The target was a DUF7674 domain-containing protein from Bacteroidota.

Target sequence: MNDFEKLDIFISKIVKDKLYEMVPEYSYYENEETGIYFFMNEFTSALIDEIEQSQSNKFIDNSFEFINSLGESHNLEIVNIVKVGVLEILYTSEKLKREKIEELLSEKLKPIFRSFSKYYY

Starting minibinder sequence: SELTEEEFDEKLREAARQLLDYLGFLFEDTNVEDFVDKFVDFVLETADEDDREDLLEFVEDRIERQEERLQ

Computed backbone of the complex, before any changes:
């Protein structure tokens, strides 16, 4: 394992640990070597299922708090994890109404979420 | 020549502080010393003794390149 991969693993661990801290309702256990984008896609899939079944609950509220908090990072790699790992999946889900999702996003993430209209119907 | 253990630990902890700043997600409740300890533990758990200095240099170089781009 090269040094670039080791640093990426550490950063991924920090993000995963923060998710479990902020969203204790998400009790999914996985192989720690799972890449951060796959991990975030799995989290987002669980969130989509929950939104589809419920209008509001603690898991949904905590999930958006985590998403919005992580999106406040001034590091572009971290913001890209949110953009590609979470927002793109939310935008392209046929189960969700985009306007409802946008309302739950921070002011910083709203334009990033809307930007997907350039690539998707 | 190689760094002493004390010199390596000091450099590693400084790199961890710079890495936290580089990541840019200092939350209101971020504990800097806790983050530093986690990074140190990660390096010691995942890198062979022979690889640890290389990893430190890689982290330092990545942070230095980022600072140059922001100037």
């Amino acid at each position: 394992m090269n040094d670039f991969e080791k640093l990426d693993i550490f950063i991924s661990k920090i993000v995963k640990d923060k998710l479990y801290e902020m969203v204790p309702e998400y009790s999914y256990y996985e192989n720690e070597e799972t890449g951060i984008y796959f991990f975030m896609n799995e989290f987002t899939s669980a969130l989509i299922d929950e939104i589809e079944q419920s209008q509001s609950n603690k898991f949904i509220d905590n999930s958006f708090e985590f998403i919005n908090s992580l999106g406040e990072s001034h590091n572009l790699e971290i913001v890209n994890i949110v953009k590609v790992g979470v927002l793109e999946i939310l935008y392209t889900s046929e189960k969700l109404k985009r306007e409802k999702i946008e309302e739950l996003l921070s002011e910083k993430l709203k334009p990033i979420f809307r930007s997907f209209s350039k690539y998707y119907y | 020549s190689e760094l002493t253990e004390e010199e390596f630990d000091e450099k590693l902890r400084e790199a961890a502080r710079q890495l936290l700043d580089y990541l840019g997600f200092l939350f209101e409740d971020t504990n800097v010393e806790d983050f530093v300890d986690k990074f140190v533990d990660f390096v010691l758990e995942t890198a062979d003794e022979d690889d640890r200095e290389d990893l430190l240099e890689f982290v330092e170089d990545r942070i230095e390149r980022q600072e140059e781009r922001l100037q």

Nothing here was measured: every structure and outcome came from computational prediction.

## Design 1: positions 29 and 51

Glycine in place of the binder's Asp29 and glutamate in place of Asp51 left its predicted hold tighter than the starting design's. Loop residue Asp29 had paired with the target's Lys18 but sat near its like-charged Glu21; glycine gave up both. On helix 3, the longer Glu51 made a salt bridge to the target's Lys6, which aspartate had only grazed. Either change may have helped, and this design became the incumbent.

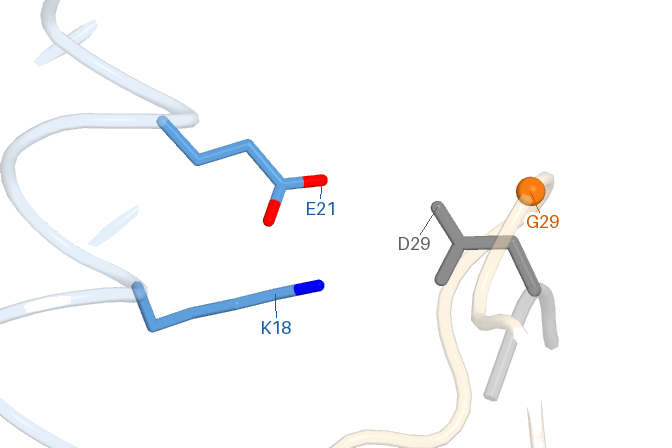
Glycine in place of Asp29 near the target's Lys18 and Glu21, with the old side chain gray, the new residue orange and the target blue. Here and below, any dashes link polar atoms that lie close in one sampled model; the description keeps to bonds found in a majority of the models.

## Design 2: positions 21, 22 and 28

With glutamate in place of Asp21, aspartate in place of Tyr22 and alanine in place of Glu28, predicted binding went up. Tyr22, on helix 1, had only brushed the target's loop from Ser73 to Asn75. Aspartate hydrogen-bonded to Asn75 there, including backbone to backbone, a plausible source of the gain since neither other new residue made steady contact. All three were kept.

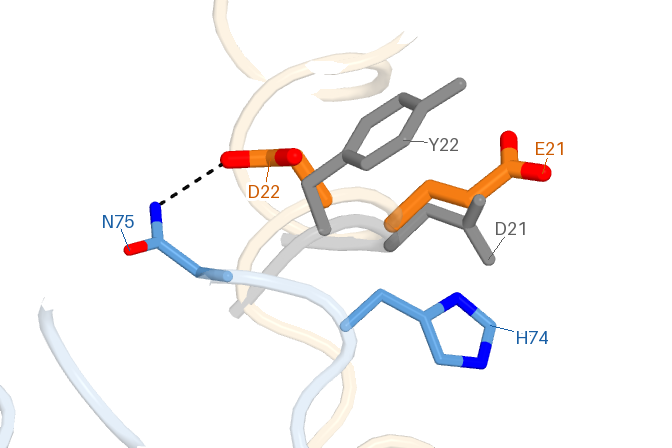
Aspartate in place of Tyr22 and glutamate in place of Asp21, beside the target's His74 and Asn75.

## Design 3: positions 35 and 46

The variant with methionine in place of Phe35 and aspartate in place of Thr46, both on helix 2, looked like a far worse binder than the incumbent in the prediction. It found no reliable placement on the target. Phe35 had rested against the target's Phe10 and Ile14, while Thr46 hardly reached its Lys6, making the lost ring the likelier cause.

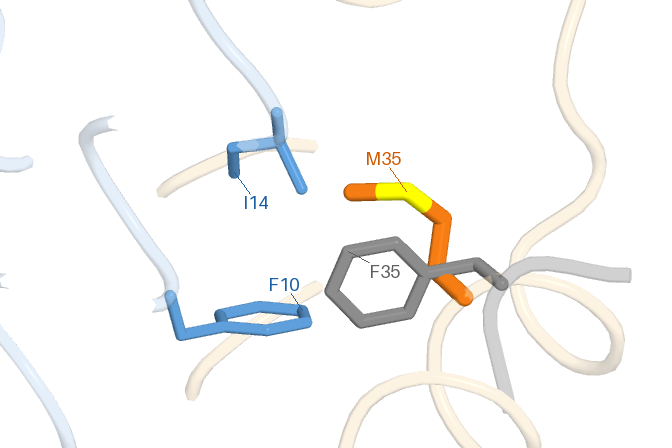
Methionine in place of Phe35, with the target's Phe10 and Ile14.

## Design 4: positions 62 and 66

For binding, phenylalanine in place of Arg62 and arginine in place of Gln66 were predicted to be detrimental. Arg62 had lain against the target's Phe4 and formed a salt bridge with its Glu77, and Gln66 had hydrogen-bonded to the backbone of its His74. Phenylalanine reached the target's Leu7 instead, apparently too little to repay helix 3 for the lost polar contacts.

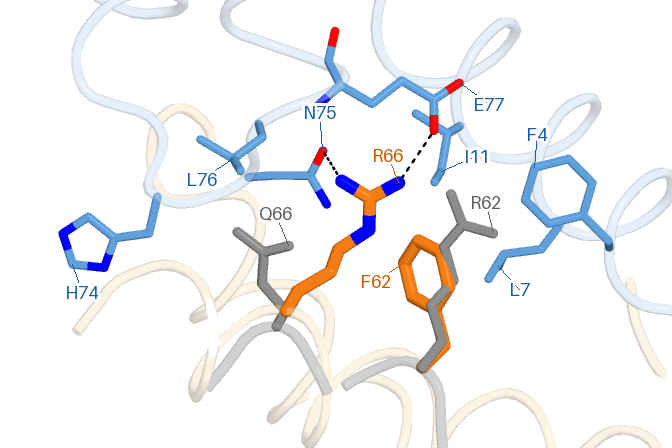
Phenylalanine in place of Arg62 and arginine in place of Gln66, near target residues including Phe4, Leu7, His74 and Glu77.

## Design 5: positions 29 and 51

Asparagine in place of Gly29 and glutamine in place of Glu51 left the modelled hold much looser. Glutamine has glutamate's length without its charge, and the salt bridge to the target's Lys6 disappeared. The binder's Phe42 also lost the target's Ile9. Asn29 made no steady contact, though replacing a flexible glycine could have strained the loop.

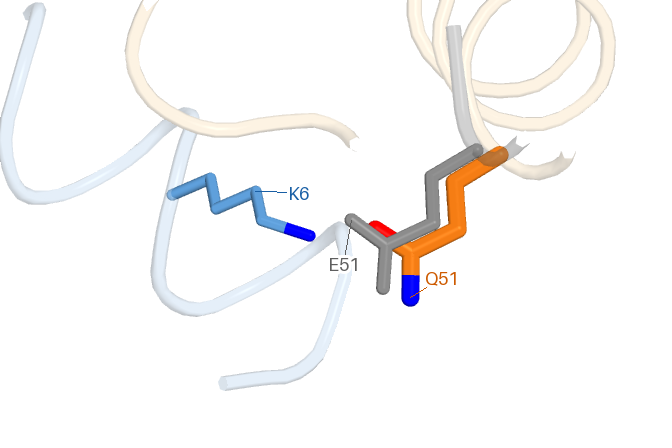
Glutamine in place of Glu51, beside the target's Lys6.

## Design 6: positions 39 and 54

Given tyrosine in place of Phe39 and asparagine in place of Asp54, the binder's predicted affinity fell sharply. Tyr39, on helix 2, still met the target's Phe10, and Asp54 had had little contact to lose. But the binder shifted, breaking helix 1's hydrogen bonds to the target's Ser73 and Asn75. The added hydroxyl may have fitted poorly in this greasy patch.

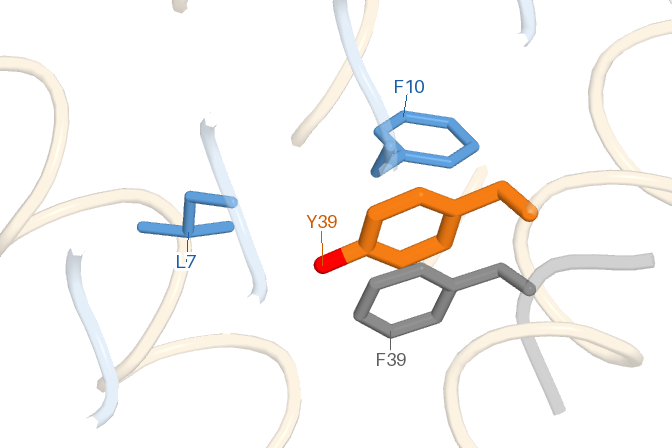
Tyrosine in place of Phe39, with the target's Leu7 and Phe10.

## Design 7: positions 19, 55 and 59

The design with isoleucine in place of Leu19, phenylalanine in place of Leu55 and isoleucine in place of Val59 came out as a weaker predicted binder than the incumbent. Phe55 kept leucine's contacts with the target's Asp3 and Lys6. However, Ile19 lost the target's Phe10 and Ile59 lost its Leu7, suggesting that shape mattered as well as hydrophobicity.

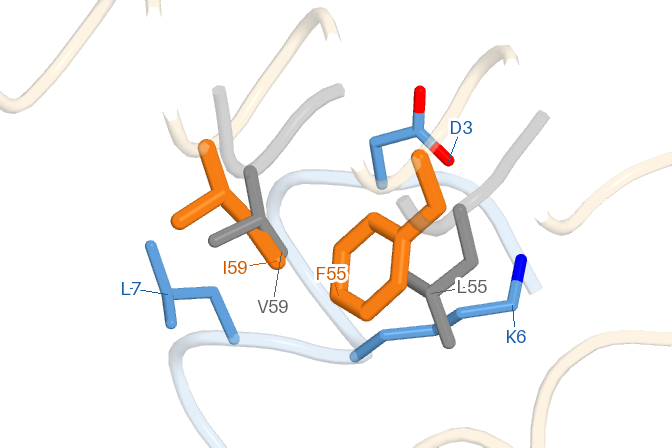
Phenylalanine in place of Leu55 and isoleucine in place of Val59, near the target's Asp3, Lys6 and Leu7.

## Design 8: position 44

As far as binding went, lysine in place of Leu44 was computed to be harmful. Neither residue made steady contact with the target from this helix 2 position, so the interface offered no explanation.

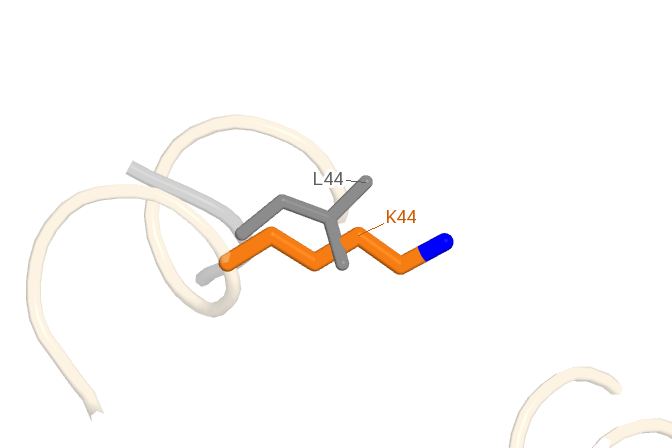
Lysine in place of Leu44, with no target residue close enough to draw.

## Design 9: positions 46 and 55

Phenylalanine in place of Thr46 and isoleucine in place of Leu55 greatly loosened the predicted grip. Phe46 gained packing and a backbone hydrogen bond with the target's Lys6, but Ile55 lost that residue, and the binder's Val59 slipped off the target's Leu7. A bulky newcomer and a differently branched side chain may have spoiled the fit around Lys6.

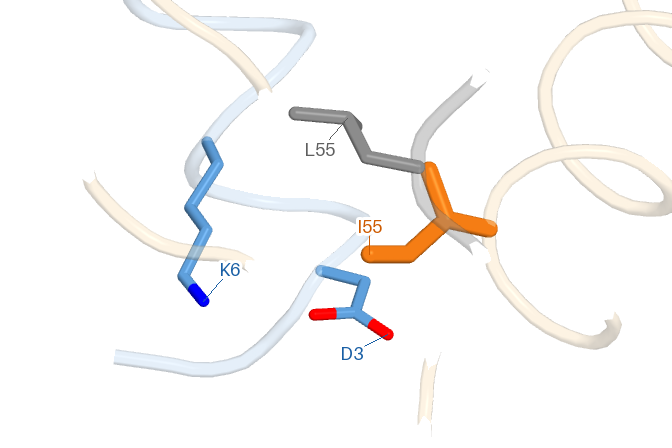
Isoleucine in place of Leu55, with the target's Asp3 and Lys6.

## Design 10: positions 8, 30 and 55

When the binder took leucine in place of Phe8, valine in place of Thr30 and phenylalanine in place of Leu55, predicted binding rose. Phe55 now covered the target's Leu7 as well as Asp3 and Lys6. In the loop, Val30 settled against the target's Lys18, while position 8 stayed off the interface. Phe55 had also appeared in the weaker design 7, so its companions evidently mattered. This became the incumbent.

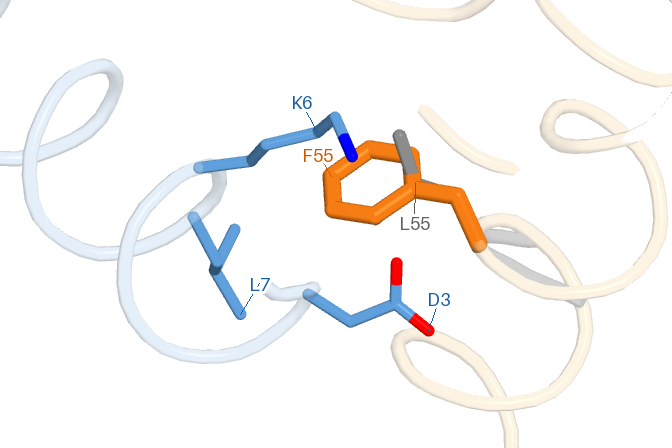
Phenylalanine in place of Leu55, with the target's Asp3, Lys6 and Leu7.

## Design 11: positions 23, 38 and 55

The variant carrying glycine in place of Leu23, glutamate in place of Lys38 and leucine in place of Phe55 was predicted to bind far worse than the incumbent. It had no dependable docking position. Glycine removed the side chain that had met the target's Ile11 and Ile78, and glutamate reversed a charge that had paired with its Asp17. Either could have been costly, as could losing the ring at 55.

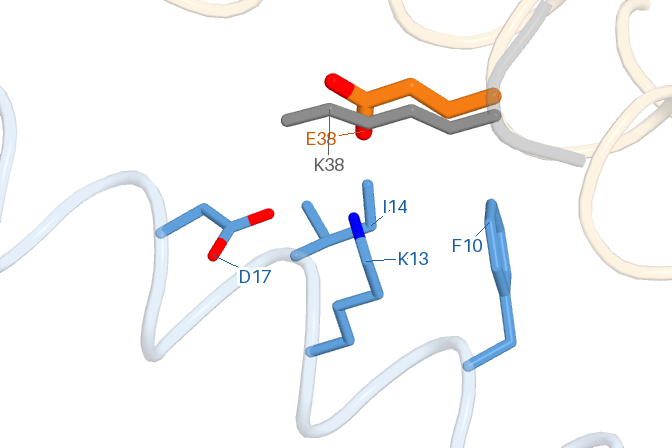
Glutamate in place of Lys38, near the target's Phe10, Lys13, Ile14 and Asp17.

## Design 12: position 42

For predicted binding, valine in place of Phe42 was severely detrimental, leaving no convincing complex. From helix 2, the ring had spanned the target's Lys6, Ile9 and Phe10. Valine was probably too short to cover that surface.

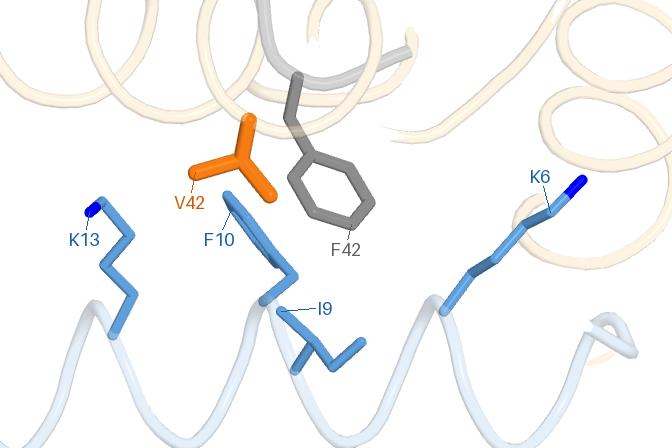
Valine in place of Phe42, with the target's Lys6, Ile9, Phe10 and Lys13.

## Design 13: positions 42 and 59

Tyrosine in place of Phe42 and alanine in place of Val59 left the computed hold far looser than the incumbent's. Again the placement was unreliable. Tyrosine kept the ring but added a polar hydroxyl, while alanine trimmed a side chain that had touched the target's Leu7. Their effects could not be separated.

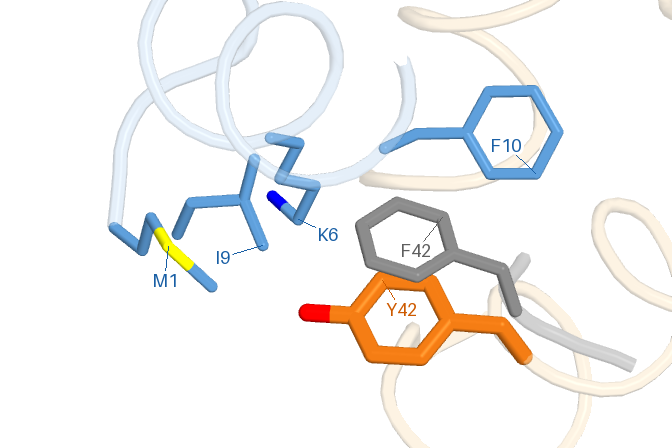
Tyrosine in place of Phe42, laid onto the earlier design's pose near the target's Met1, Lys6, Ile9 and Phe10.

## Design 14: position 55

With alanine in place of Phe55, expected binding dropped steeply. No trustworthy pose remained. A lone methyl group presumably could not cover the target's Asp3, Lys6 and Leu7 as the ring had.

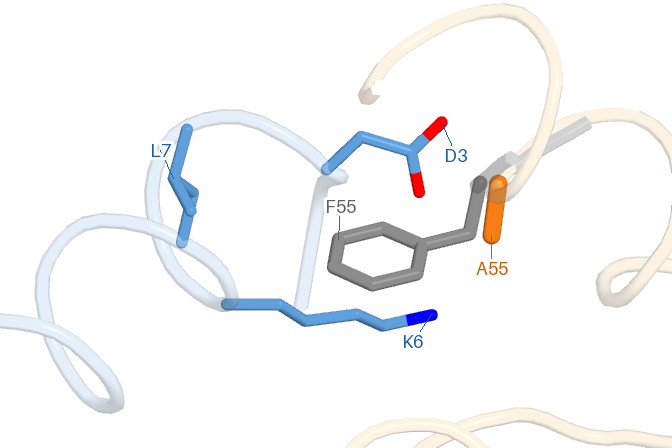
Alanine in place of Phe55, with the target's Asp3, Lys6 and Leu7.

## Design 15: positions 23 and 54

The design with serine in place of Leu23 and glutamate in place of Asp54 looked much weaker than the incumbent in the model. Ser23 kept the backbone hydrogen bond to the target's Ser73 but lost the packing against its Ile11 and Ile78. Glu54 brought negative charge close to the target's Asp3. Both changes plausibly hurt.

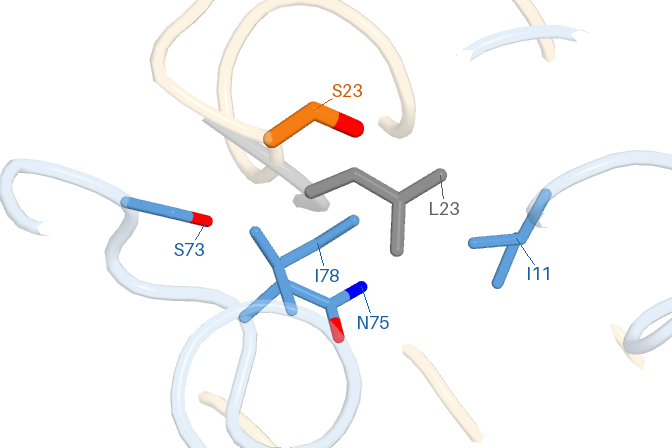
Serine in place of Leu23, near the target's Ile11, Ser73, Asn75 and Ile78.

## Design 16: position 70

As for binding the target, glutamine in place of Leu70 was predicted to be beneficial. Both residues only skimmed the target's His74 from the end of helix 3, so contacts did not explain the gain. A polar side chain may simply have suited this peripheral spot. The mutation was kept.

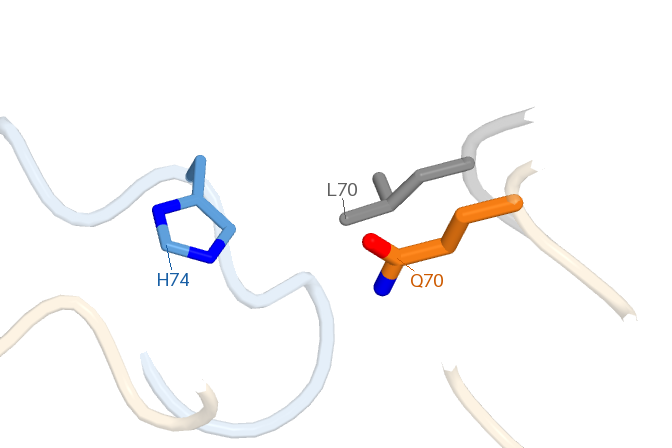
Glutamine in place of Leu70, beside the target's His74.

## Design 17: positions 22 and 27

Valine in place of Asp22 and arginine in place of Phe27 tightened the predicted hold. Val22 kept a backbone hydrogen bond to the target's Asn75 but lost the one to His74. In the loop, Arg27 lay against the target's Glu72 and His74, a polar surface likely better suited to arginine than to the loosely engaged phenylalanine. The binder's Ala28 and Gln70 gained hydrogen bonds to the target's Ser69 and His74, respectively. Both mutations were carried forward.

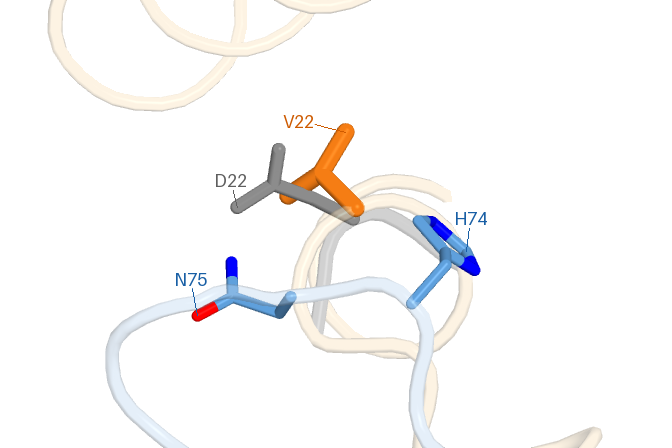
Valine in place of Asp22, with the target's His74 and Asn75.

## Design 18: position 35

When methionine in place of Phe35 was applied alone, predicted binding went far down. Methionine only grazed the target's Phe10 and lost its Ile14, and the binder's Glu21, Val22 and Ala28 lost backbone hydrogen bonds. The flat, rigid ring seemed to seat the binder in a way that a flexible chain could not, consistent with design 3.

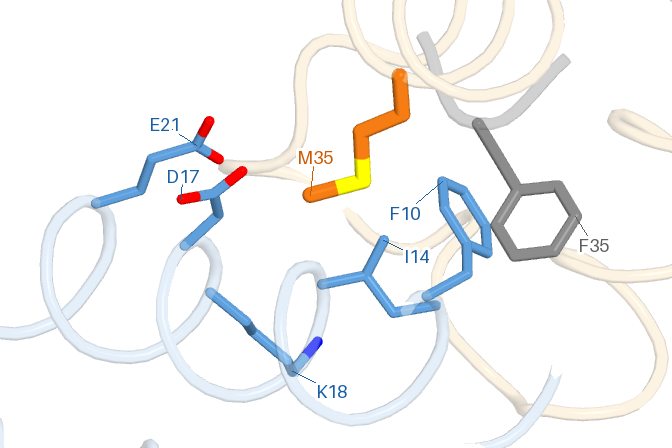
Methionine in place of Phe35, near the target's Phe10, Ile14, Asp17, Lys18 and Glu21.

## Design 19: positions 22, 55 and 62

The variant with tyrosine in place of Val22, methionine in place of Phe55 and asparagine in place of Arg62 looked like a far poorer binder in the prediction. Tyr22 kept the backbone hydrogen bond to the target's Asn75. Met55 retained only the target's Leu7, and Asn62 lost the salt bridge to its Glu77, so helix 3 was the likelier source of trouble.

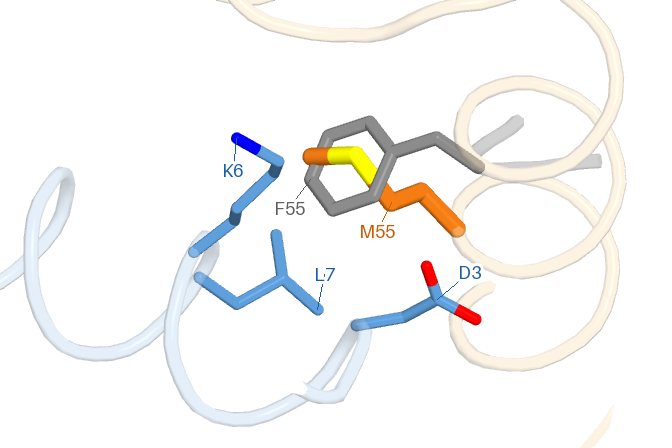
Methionine in place of Phe55, with the target's Asp3, Lys6 and Leu7.

## What the predictions favored

Design 17 was the best overall, with a confidently modelled interface and far better predicted binding than the start.

Final sequence: SELTEEELDEKLREAARQLLEVLGFLRAGVNVEDFVDKFVDFVLETADEDEREDFLEFVEDRIERQEERQQ

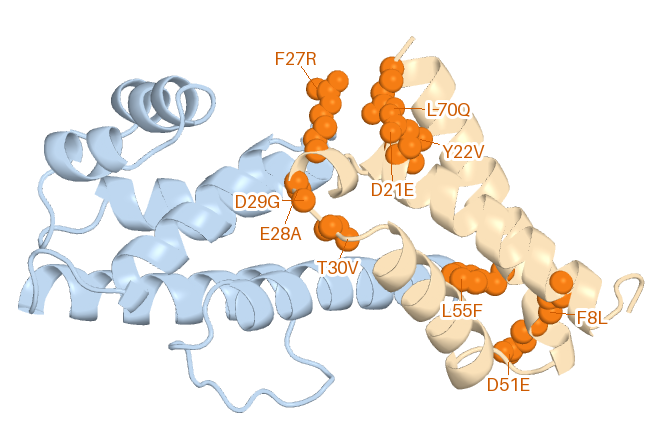
The final complex, with the target pale blue, the binder pale orange and side chains that differ from the start as orange spheres.

The predictions favored broad hydrophobic cover along the target's helix from Asp3 to Ile14. Phenylalanines at binder positions 35, 42 and 55 had the strongest support, since replacing each alone with methionine, valine and alanine, respectively, was very costly. The binder's Leu19, Leu23, Phe25, Phe39 and Phe58 completed that surface.

Around it, the predictions favored complementary charges: the binder's Glu51 for the target's Lys6, Lys38 for its Asp17 and Glu21, and Arg62 for its Glu77. The target's stretch from Glu72 to Asn75 suited backbone hydrogen bonds from binder positions 21 to 23, along with polar Arg27 and Gln70. Apart from Gln70, these preferences rested on combined mutations and were less certain.

The changes to avoid, by these predictions, were shrinking the central hydrophobic side chains, adding hydroxyls to the rings at 39 and 42, removing those salt bridges, and bringing negative charge closer to the target's Asp3, though only the first was tested in isolation.